Recognition of a HicB-like antitoxin by a nanobody

A surface that mixes carboxylates, amides and exposed hydrophobic groups poses a problem for any binder, which must cover the nonpolar parts while compensating the polar ones for the water they lose. Such a site spans the helices and strands of this target, a HicB-like antitoxin domain-containing protein from Lactobacillales. All structures and outcomes here were computed by a structure prediction model, not measured, and real binding may differ.

Target sequence: MVIYYAVFNFAEDGINVVFPDLDNAATFGENMHEALYMAKDLLAGWLINAEDEKEAFPVPSDHLSIPVAPEDLLIPIEIDLAFYRKKFNSKPIKKTLTIPSYLNDLGNEAKINFSATLTEALKEKLEV

Starting nanobody: QVQLQESGGGLVQAGGSLRLSCAASGSISSFEALTWYRQAPGKQREWVATMPKGDRGMYASSVEGRFTLSRDNAKNTVYLQMNSLKPEDTAVYYCNLFSSLAFYWGQGTQVTVSS

The two are predicted to dock like this:
Amino acid sequence: MVIYYAVFNFAEDGINVVFPDLDNAATFGENMHEALYMAKDLLAGWLINAEDEKEAFPVPSDHLSIPVAPEDLLIPIEIDLAFYRKKFNSKPIKKTLTIPSYLNDLGNEAKINFSATLTEALKEKLEV
Amino acid sequence: QVQLQESGGGLVQAGGSLRLSCAASGSISSFEALTWYRQAPGKQREWVATMPKGDRGMYASSVEGRFTLSRDNAKNTVYLQMNSLKPEDTAVYYCNLFSSLAFYWGQGTQVTVSS
């Protein structure tokens, strides 16, 4: 588990997220839930890239050493890097399922990608 | 995957202006934020500016007031307008995008400011 502080800057169309300790790497979410999700993804991506390039992790600043504007929030972002590495390296697998025949017929007529549709629904339900 | 192409670099006299472009293409699931970095010979890479998905750019103190970000969402392009250029702005400018848990970098565009 690792923790780095992010600065959440509130804009009209959502929330900007900046990590001062990650060379001001930034991301964005339309709301707080998405901003937190994207912050975790950015932090994980940065640290995994650093490991892959054999670079040292930046030393996390404490909250007192990060300047924050009055309207911004300083949010500690904690991630399980091992989980995120599994997420990045995940290979597709086959899973045999049963669906109602009318949905199969309609899906084929509409040329739906069943695997992509299932994957998207699972990600949403699992909040990953 | 995502591909980034910088353009607009060149040679300019001190006090002059340049406009850099960073165009993103490829398998983009969403366009969250685009960041400009620069690296002068023999120095570490330096953060310059970040264009978040919203309209408010963020700038390093060394460039604030002189550099301005803008975005054209129809072209997936972010622009860096660089005014009042100084010799210390001489560097290779890189754009960077974080998407789908990966960082994407352009090849860079050279900016040279002569005294």
């Amino acid at each position: 588990m690792v923790i780095y502080y992010a600065v959440f800057n509130f804009a009209e169309d959502g929330i900007n997220v900046v990590f001062p300790d990650l060379d001001n790497a930034a991301t964005f979410g339309e709301n707080m839930h998405e901003a937190l999700y994207m912050a975790k993804d950015l932090l994980a991506g940065w640290l995994i890239n650093a490991e892959d390039e054999k670079e040292a992790f930046p030393v996390p600043s404490d909250h007192l050493s990060i300047p924050v504007a009055p309207e911004d929030l300083l949010i500690p972002i904690e991630i399980d890097l091992a989980f995120y590495r599994k997420k990045f390296n995940s290979k597709p697998i086959k899973k045999t399922l049963t669906i109602p025949s009318y949905l199969n017929d309609l899906g084929n007529e509409a040329k739906i990608n069943f695997s992509a549709t299932l994957t998207e629904a699972l990600k949403e339900k699992l909040e990953v | 995957q995502v591909q980034l192409q910088e353009s607009g670099g060149g040679l300019v006299q001190a006090g002059g202006s340049l406009r850099l472009s960073c165009a993103a293409s490829g398998s983009i699931s969403s366009f969250e934020a685009l960041t400009w970095y620069r690296q002068a010979p023999g120095k570490q890479r330096e953060w310059v500016a970040t264009m978040p998905k919203g309209d408010r750019g963020m700038y390093a103190s060394s460039v604030e007031g002189r550099f301005t970000l803008s975005r054209d969402n129809a072209k997936n392009t972010v622009y860096l307008q660089m005014n009042s250029l100084k010799p210390e702005d001489t560097a290779v400018y890189y754009c960077n995008l974080f998407s789908s848990l990966a960082f994407y970098w352009g090849q860079g565009t050279q900016v040279t400011v002569s005294s």

Numbering is sequential along each chain and follows no antibody scheme. Residues belong to the nanobody unless marked as the target's.

Trial 1. Arg56→Lys, in CDR2, was predicted to be harmless but no improvement. Arginine had grazed target Asn9, and lysine grazed target Ala11 and Asn16. Exchanging one loosely engaged cation for another apparently mattered little, and the starting design remained the current lead.

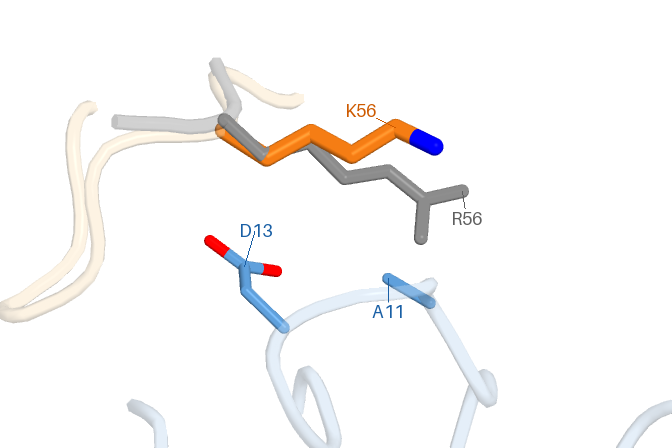
Arg56→Lys near target Ala11 and Asp13, with the old binder laid onto the new pose; close-ups show old side chains gray, new ones orange and target residues blue. Dashes in these pictures mark polar contacts in a single prediction; the text follows the consensus of the predictions, so the two can differ.

Trial 2. Ser30→Asp in CDR1, Arg56→Lys and Met58→Gly in CDR2, and Phe98→Tyr in CDR3 were together predicted to strengthen binding. Tyr98 kept the ring's packing against target Asp41, Leu42 and Gly45, and added hydrogen bonds to that aspartate's side chain and backbone. Lys56 reached target Glu30, Gly58 gave up methionine's packing against target Asn16 and Val18, and position 30 stayed free. The pose shifted, and framework Tyr37 and Arg45 gained hydrogen bonds to target Ala26 and Asn24, respectively. The new hydroxyl plausibly helped, although its effect was not isolated. This variant became the current lead.

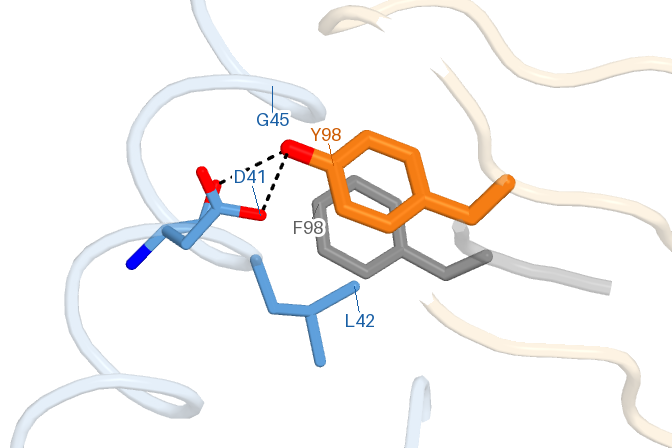
Phe98→Tyr with target Asp41, Leu42 and Gly45.

Trial 3. Gly57→His in CDR2 with Ser100→Tyr in CDR3 ranked far worse. Gly57 had skimmed target Asp13 and Phe28, while Ser100 had rested against target Phe88. The variant could not be placed reliably, so crowding by the new rings is only a conjecture.

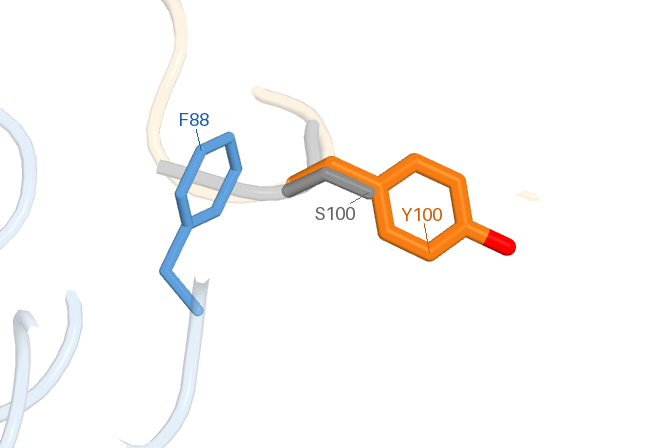
Ser100→Tyr with target Phe88.

Trial 4. Lys56→Gln and Gly58→Asn were predicted to weaken binding. Asn58 packed against target Asn16, but Gln56 left target Glu30 and only brushed target Asp13. Removing a positive charge from this acidic neighbourhood may have cost more than the new packing returned.

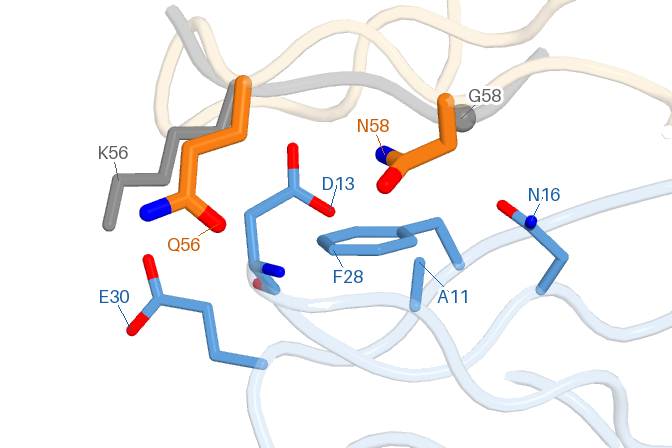
Lys56→Gln and Gly58→Asn among target Asp13, Asn16, Phe28 and Glu30.

Trial 5. With Thr50→Tyr, Gly57→Asn and Tyr59→Trp, all in CDR2, predicted affinity was much lower. Thr50 had sat against target Thr27, while the other positions made only glancing contact. No dependable pose emerged. Every mutation added bulk, perhaps more than would fit against the target's strands.

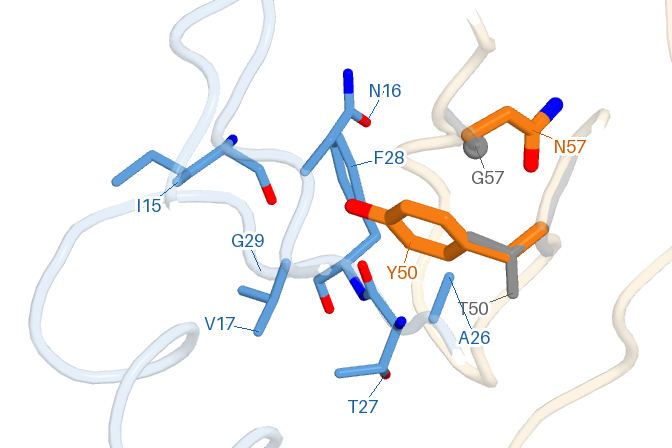
Thr50→Tyr and Gly57→Asn, laid onto the earlier pose, near target Asn16, Ala26, Thr27 and Phe28.

Trial 6. Ala33→Glu in CDR1, Pro52→Leu in CDR2 and Phe103→Val in CDR3 were predicted to impair binding severely. Ala33 had lacked a stable partner, Pro52 had met target Phe28, and Phe103 had covered target Leu42, Gly45, Trp46 and Asn49. Valine probably could not span that helical patch, and glutamate added negative charge facing an acidic site, but the pose was too uncertain to assign a cause.

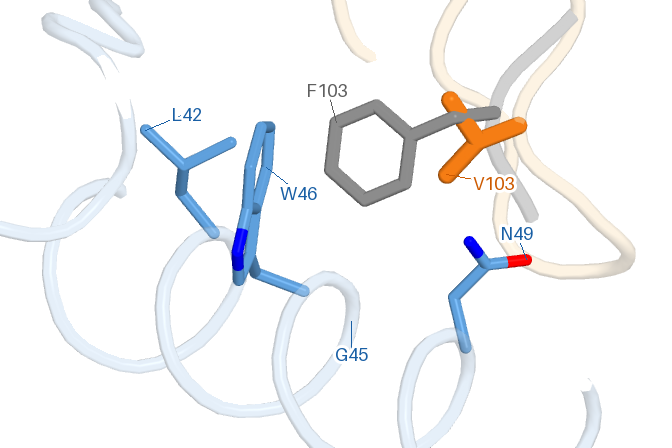
Phe103→Val, laid onto the earlier pose, with target Leu42, Gly45, Trp46 and Asn49.

Trial 7. Glu32→Leu in CDR1 with Ser100→Ile ranked worse. Glu32 had lain near the like charge of target Asp41, whereas leucine merely brushed target Met38. Ile100 preserved the contact with target Phe88. Tyr98, however, lost its packing and side-chain hydrogen bond with target Asp41, which may have outweighed any relief of repulsion.

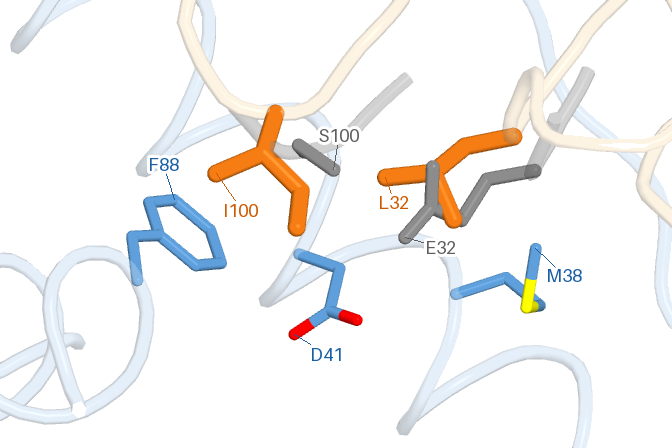
Glu32→Leu and Ser100→Ile with target Met38, Asp41 and Phe88.

Trial 8. Tyr98→His and Phe103→Pro were predicted to be harmful. Histidine still bonded to the side chain of target Asp41 but no longer to its backbone, and it lost target Gly45. Of the patch under Phe103, proline retained only target Asn49. New hydrogen bonds from Ser100 to target Asp41 apparently did not make up for poorer coverage of the helix.

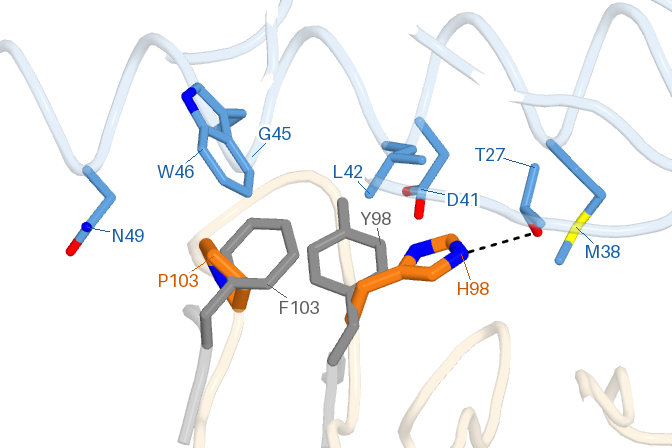
Tyr98→His and Phe103→Pro with target Asp41, Leu42, Gly45, Trp46 and Asn49.

Trial 9. Thr50→Gly, Pro52→Leu, Ser100→Asn and Phe103→Ile together lowered predicted affinity. Leu52 reached target Met38 as well as Phe28, but Gly50 lost target Thr27, Asn100 scarcely met target Phe88, and Ile103 relinquished target Leu42 and Gly45. Framework Glu64 also came near the like-charged target Glu12. Thinner packing is a likely explanation, though no single mutation can be blamed.

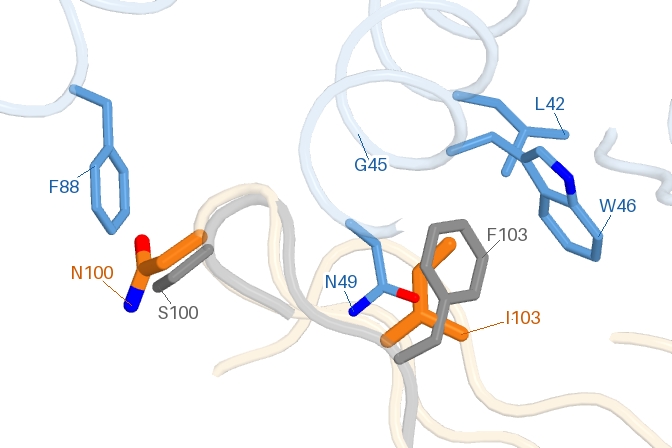
Phe103→Ile and Ser100→Asn with target Leu42, Gly45, Trp46, Asn49 and Phe88.

Trial 10. Lys56→Ile, Tyr59→Pro and the CDR3 mutation Leu101→Asp ranked far worse. Lys56 had adjoined target Glu30, and Leu101 had lain against target Gly45 and Phe88. No trustworthy complex was obtained. The lost cation, a proline-distorted backbone or a carboxylate on a nonpolar patch could each have contributed.

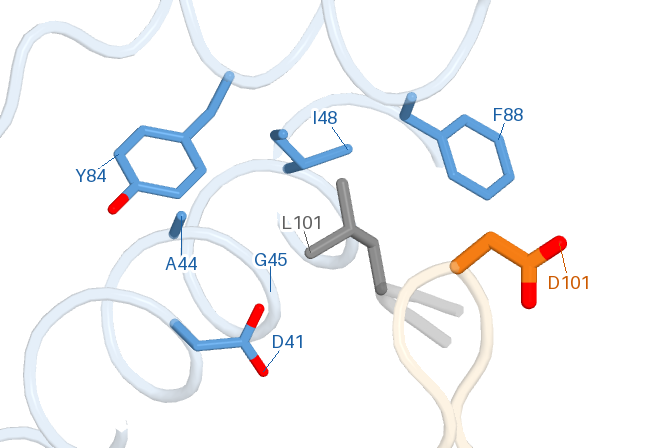
Leu101→Asp, laid onto the earlier pose, near target Asp41, Gly45, Ile48, Tyr84 and Phe88.

Trial 11. Glu32→Asn was predicted to improve binding. A carboxylate close to target Asp41 gave way to a neutral amide that hydrogen-bonded to it, presumably turning repulsion into attraction. Leucine, in trial 7, had removed the charge without offering a donor. Elsewhere, Lys56 formed a salt bridge with target Glu30. The mutation was carried into the current lead.

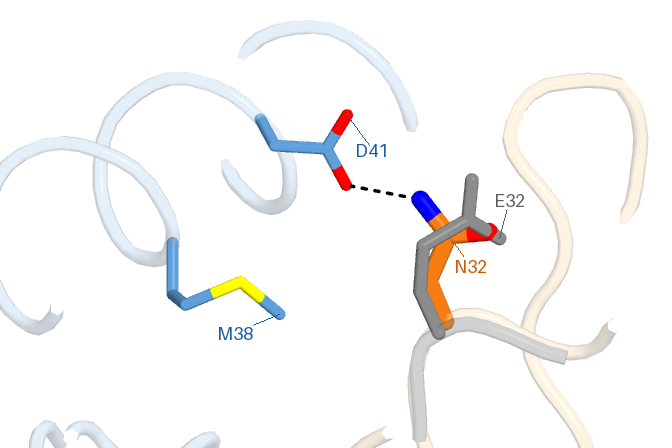
Glu32→Asn with target Met38 and Asp41.

Trial 12. Tyr59→Phe with Phe103→Leu was predicted to weaken binding greatly. Position 59 still grazed target Asn16, but Leu103 held only target Trp46, and the salt bridge from Lys56 disappeared. Hydrophobicity alone seemed unable to replace the broad ring at 103, although the missing hydroxyl at 59 may also have mattered.

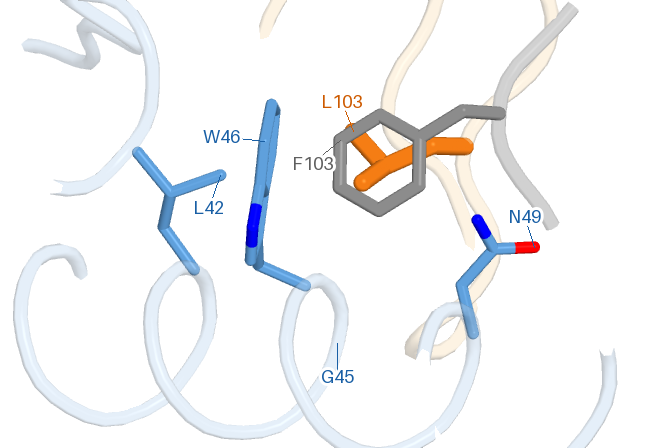
Phe103→Leu with target Leu42, Gly45, Trp46 and Asn49.

Trial 13. Gly54→Ser, in CDR2, ranked worse. Glycine had made no persistent contact. Serine lightly touched target Glu30, while Lys56 lost its salt bridge to that residue, suggesting that even a small side chain disturbed this loop.

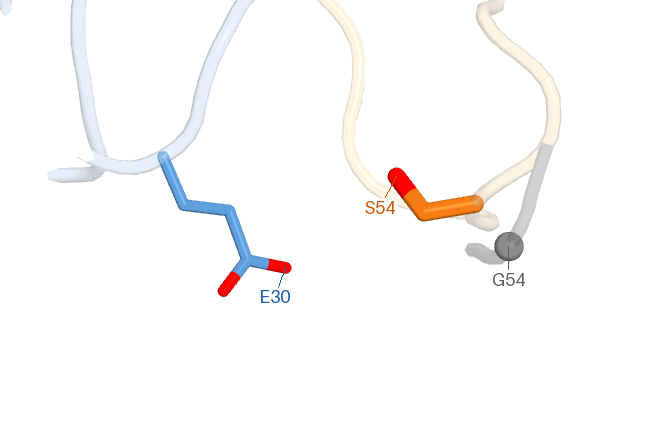
Gly54→Ser with target Glu30.

Trial 14. With Pro52→Gly and the CDR3 mutation Ser99→Arg, predicted affinity was higher. Proline's packing against target Phe28 and Met38 gave way to a faint contact with target Asn16. Arg99, replacing an unengaged serine, only skimmed target Phe28. Ala33 gained target Thr27 while Thr50 lost target Ala26. These contacts do not explain the improvement. Both mutations entered the current lead.

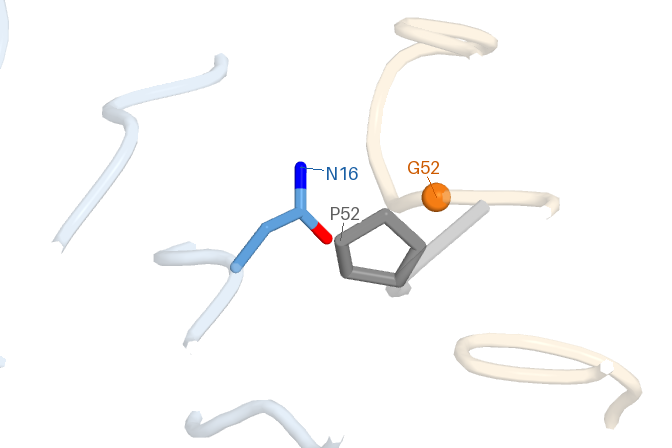
Pro52→Gly near target Asn16, with the old binder laid onto the new pose.

Trial 15. Gly54→Phe and Leu101→Val were predicted to impair binding. In the current lead, the backbone of Gly54 hydrogen-bonded to target Asp13; phenylalanine lost this bond and only brushed target Glu30. Val101 kept target Phe88 but traded target Asp41 for Gly45. The result fits a preference for glycine at 54, although the shorter valine may share responsibility.

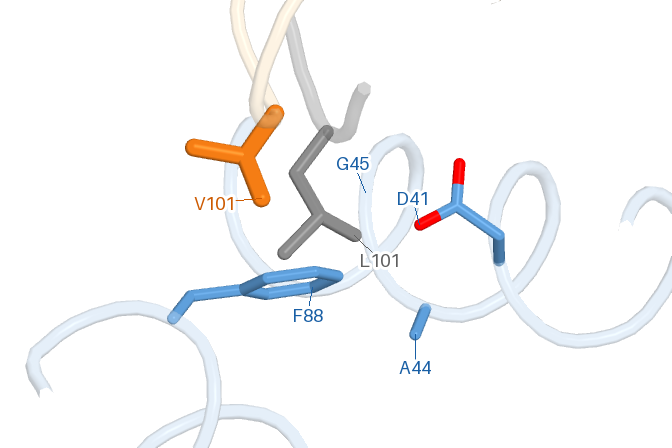
Leu101→Val with target Asp41, Ala44, Gly45 and Phe88.

Trial 16. Asp30→Leu and Thr35→Trp, both in CDR1, ranked far worse. Position 30 lost a marginal contact with target Phe28. Tryptophan packed against target Ala25 and Ala26, where threonine had scarcely reached the latter. The contacts leave so large a penalty unexplained, though the indole may have been costly to accommodate.

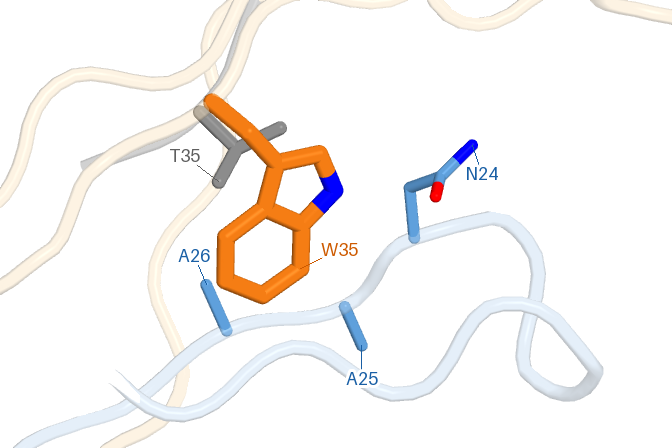
Thr35→Trp with target Asn24, Ala25 and Ala26.

Trial 17. Gly57→Ala, Ser100→Gly and the CDR3 mutation Ala102→Arg were predicted to be helpful. Where alanine had lacked a partner, Arg102 formed a salt bridge with target Asp52, hydrogen-bonded to target Asn49 and lay against target Phe88. Ala57 and Gly100 made only light contacts. Arginine's reach and charge offer the likeliest explanation, but it was not tested alone. The variant became the current lead.

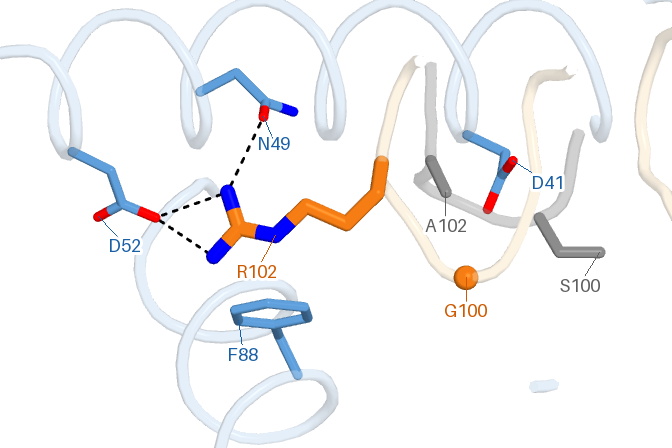
Ala102→Arg and Ser100→Gly with target Asp41, Asn49, Asp52 and Phe88.

Trial 18. Asn32→Leu with Tyr59→Phe sharply lowered predicted affinity. Leucine could not keep the hydrogen bond to target Asp41, and Ala33, Lys53 and Leu101 also lost packing. This suggests that the aspartate needed a polar partner at 32. Phe59 remained peripheral, but it also featured in the large loss of trial 12 and cannot be dismissed.

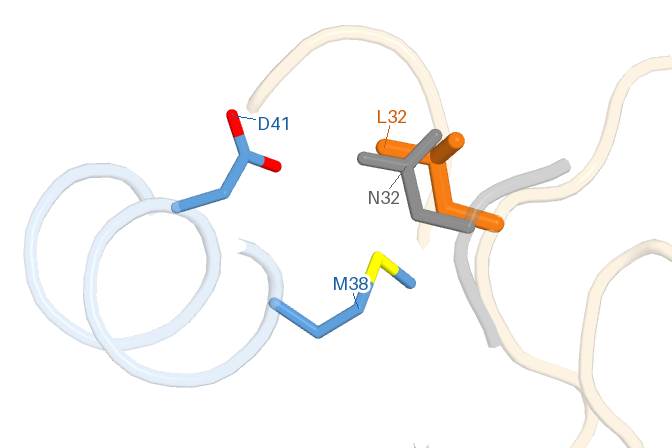
Asn32→Leu with target Met38 and Asp41.

The best design overall came from trial 17 and ranked far better than the start. It carried Ser30→Asp, Glu32→Asn, Pro52→Gly, Arg56→Lys, Gly57→Ala, Met58→Gly, Phe98→Tyr, Ser99→Arg, Ser100→Gly and Ala102→Arg, and its interface was predicted with confidence.

Final nanobody: QVQLQESGGGLVQAGGSLRLSCAASGSISDFNALTWYRQAPGKQREWVATMGKGDKAGYASSVEGRFTLSRDNAKNTVYLQMNSLKPEDTAVYYCNLYRGLRFYWGQGTQVTVSS

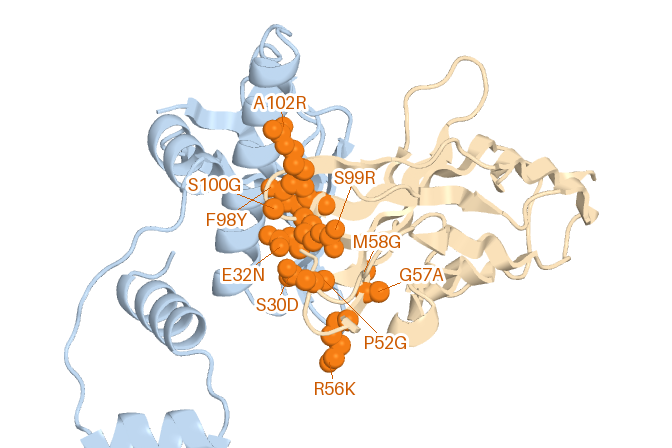
The final complex, with the target pale blue, the binder pale orange and side chains that differ from the start as orange spheres.

The predictions favor a binder that covers the target's helical face with large hydrophobic side chains: Phe103 over target Leu42, Gly45 and Trp46, with Tyr98 alongside and Leu101 against target Phe88. They also favor donors or cations beside the acids: Asn32 and Tyr98 at target Asp41, Arg102 at target Asp52, Lys56 near target Glu30, and Arg45 at target Asp23. Tyr37, Trp47 and Thr50 hold the target's strands, although the framework residues were never varied. Single mutations support asparagine over glutamate at 32 and glycine over serine at 54. Combined mutations argue, less directly, against smaller side chains at 103, leucine at 32, an acid at 101, loss of charge at 56, replacement of Tyr59, and bulky residues at 35, 50 or 57.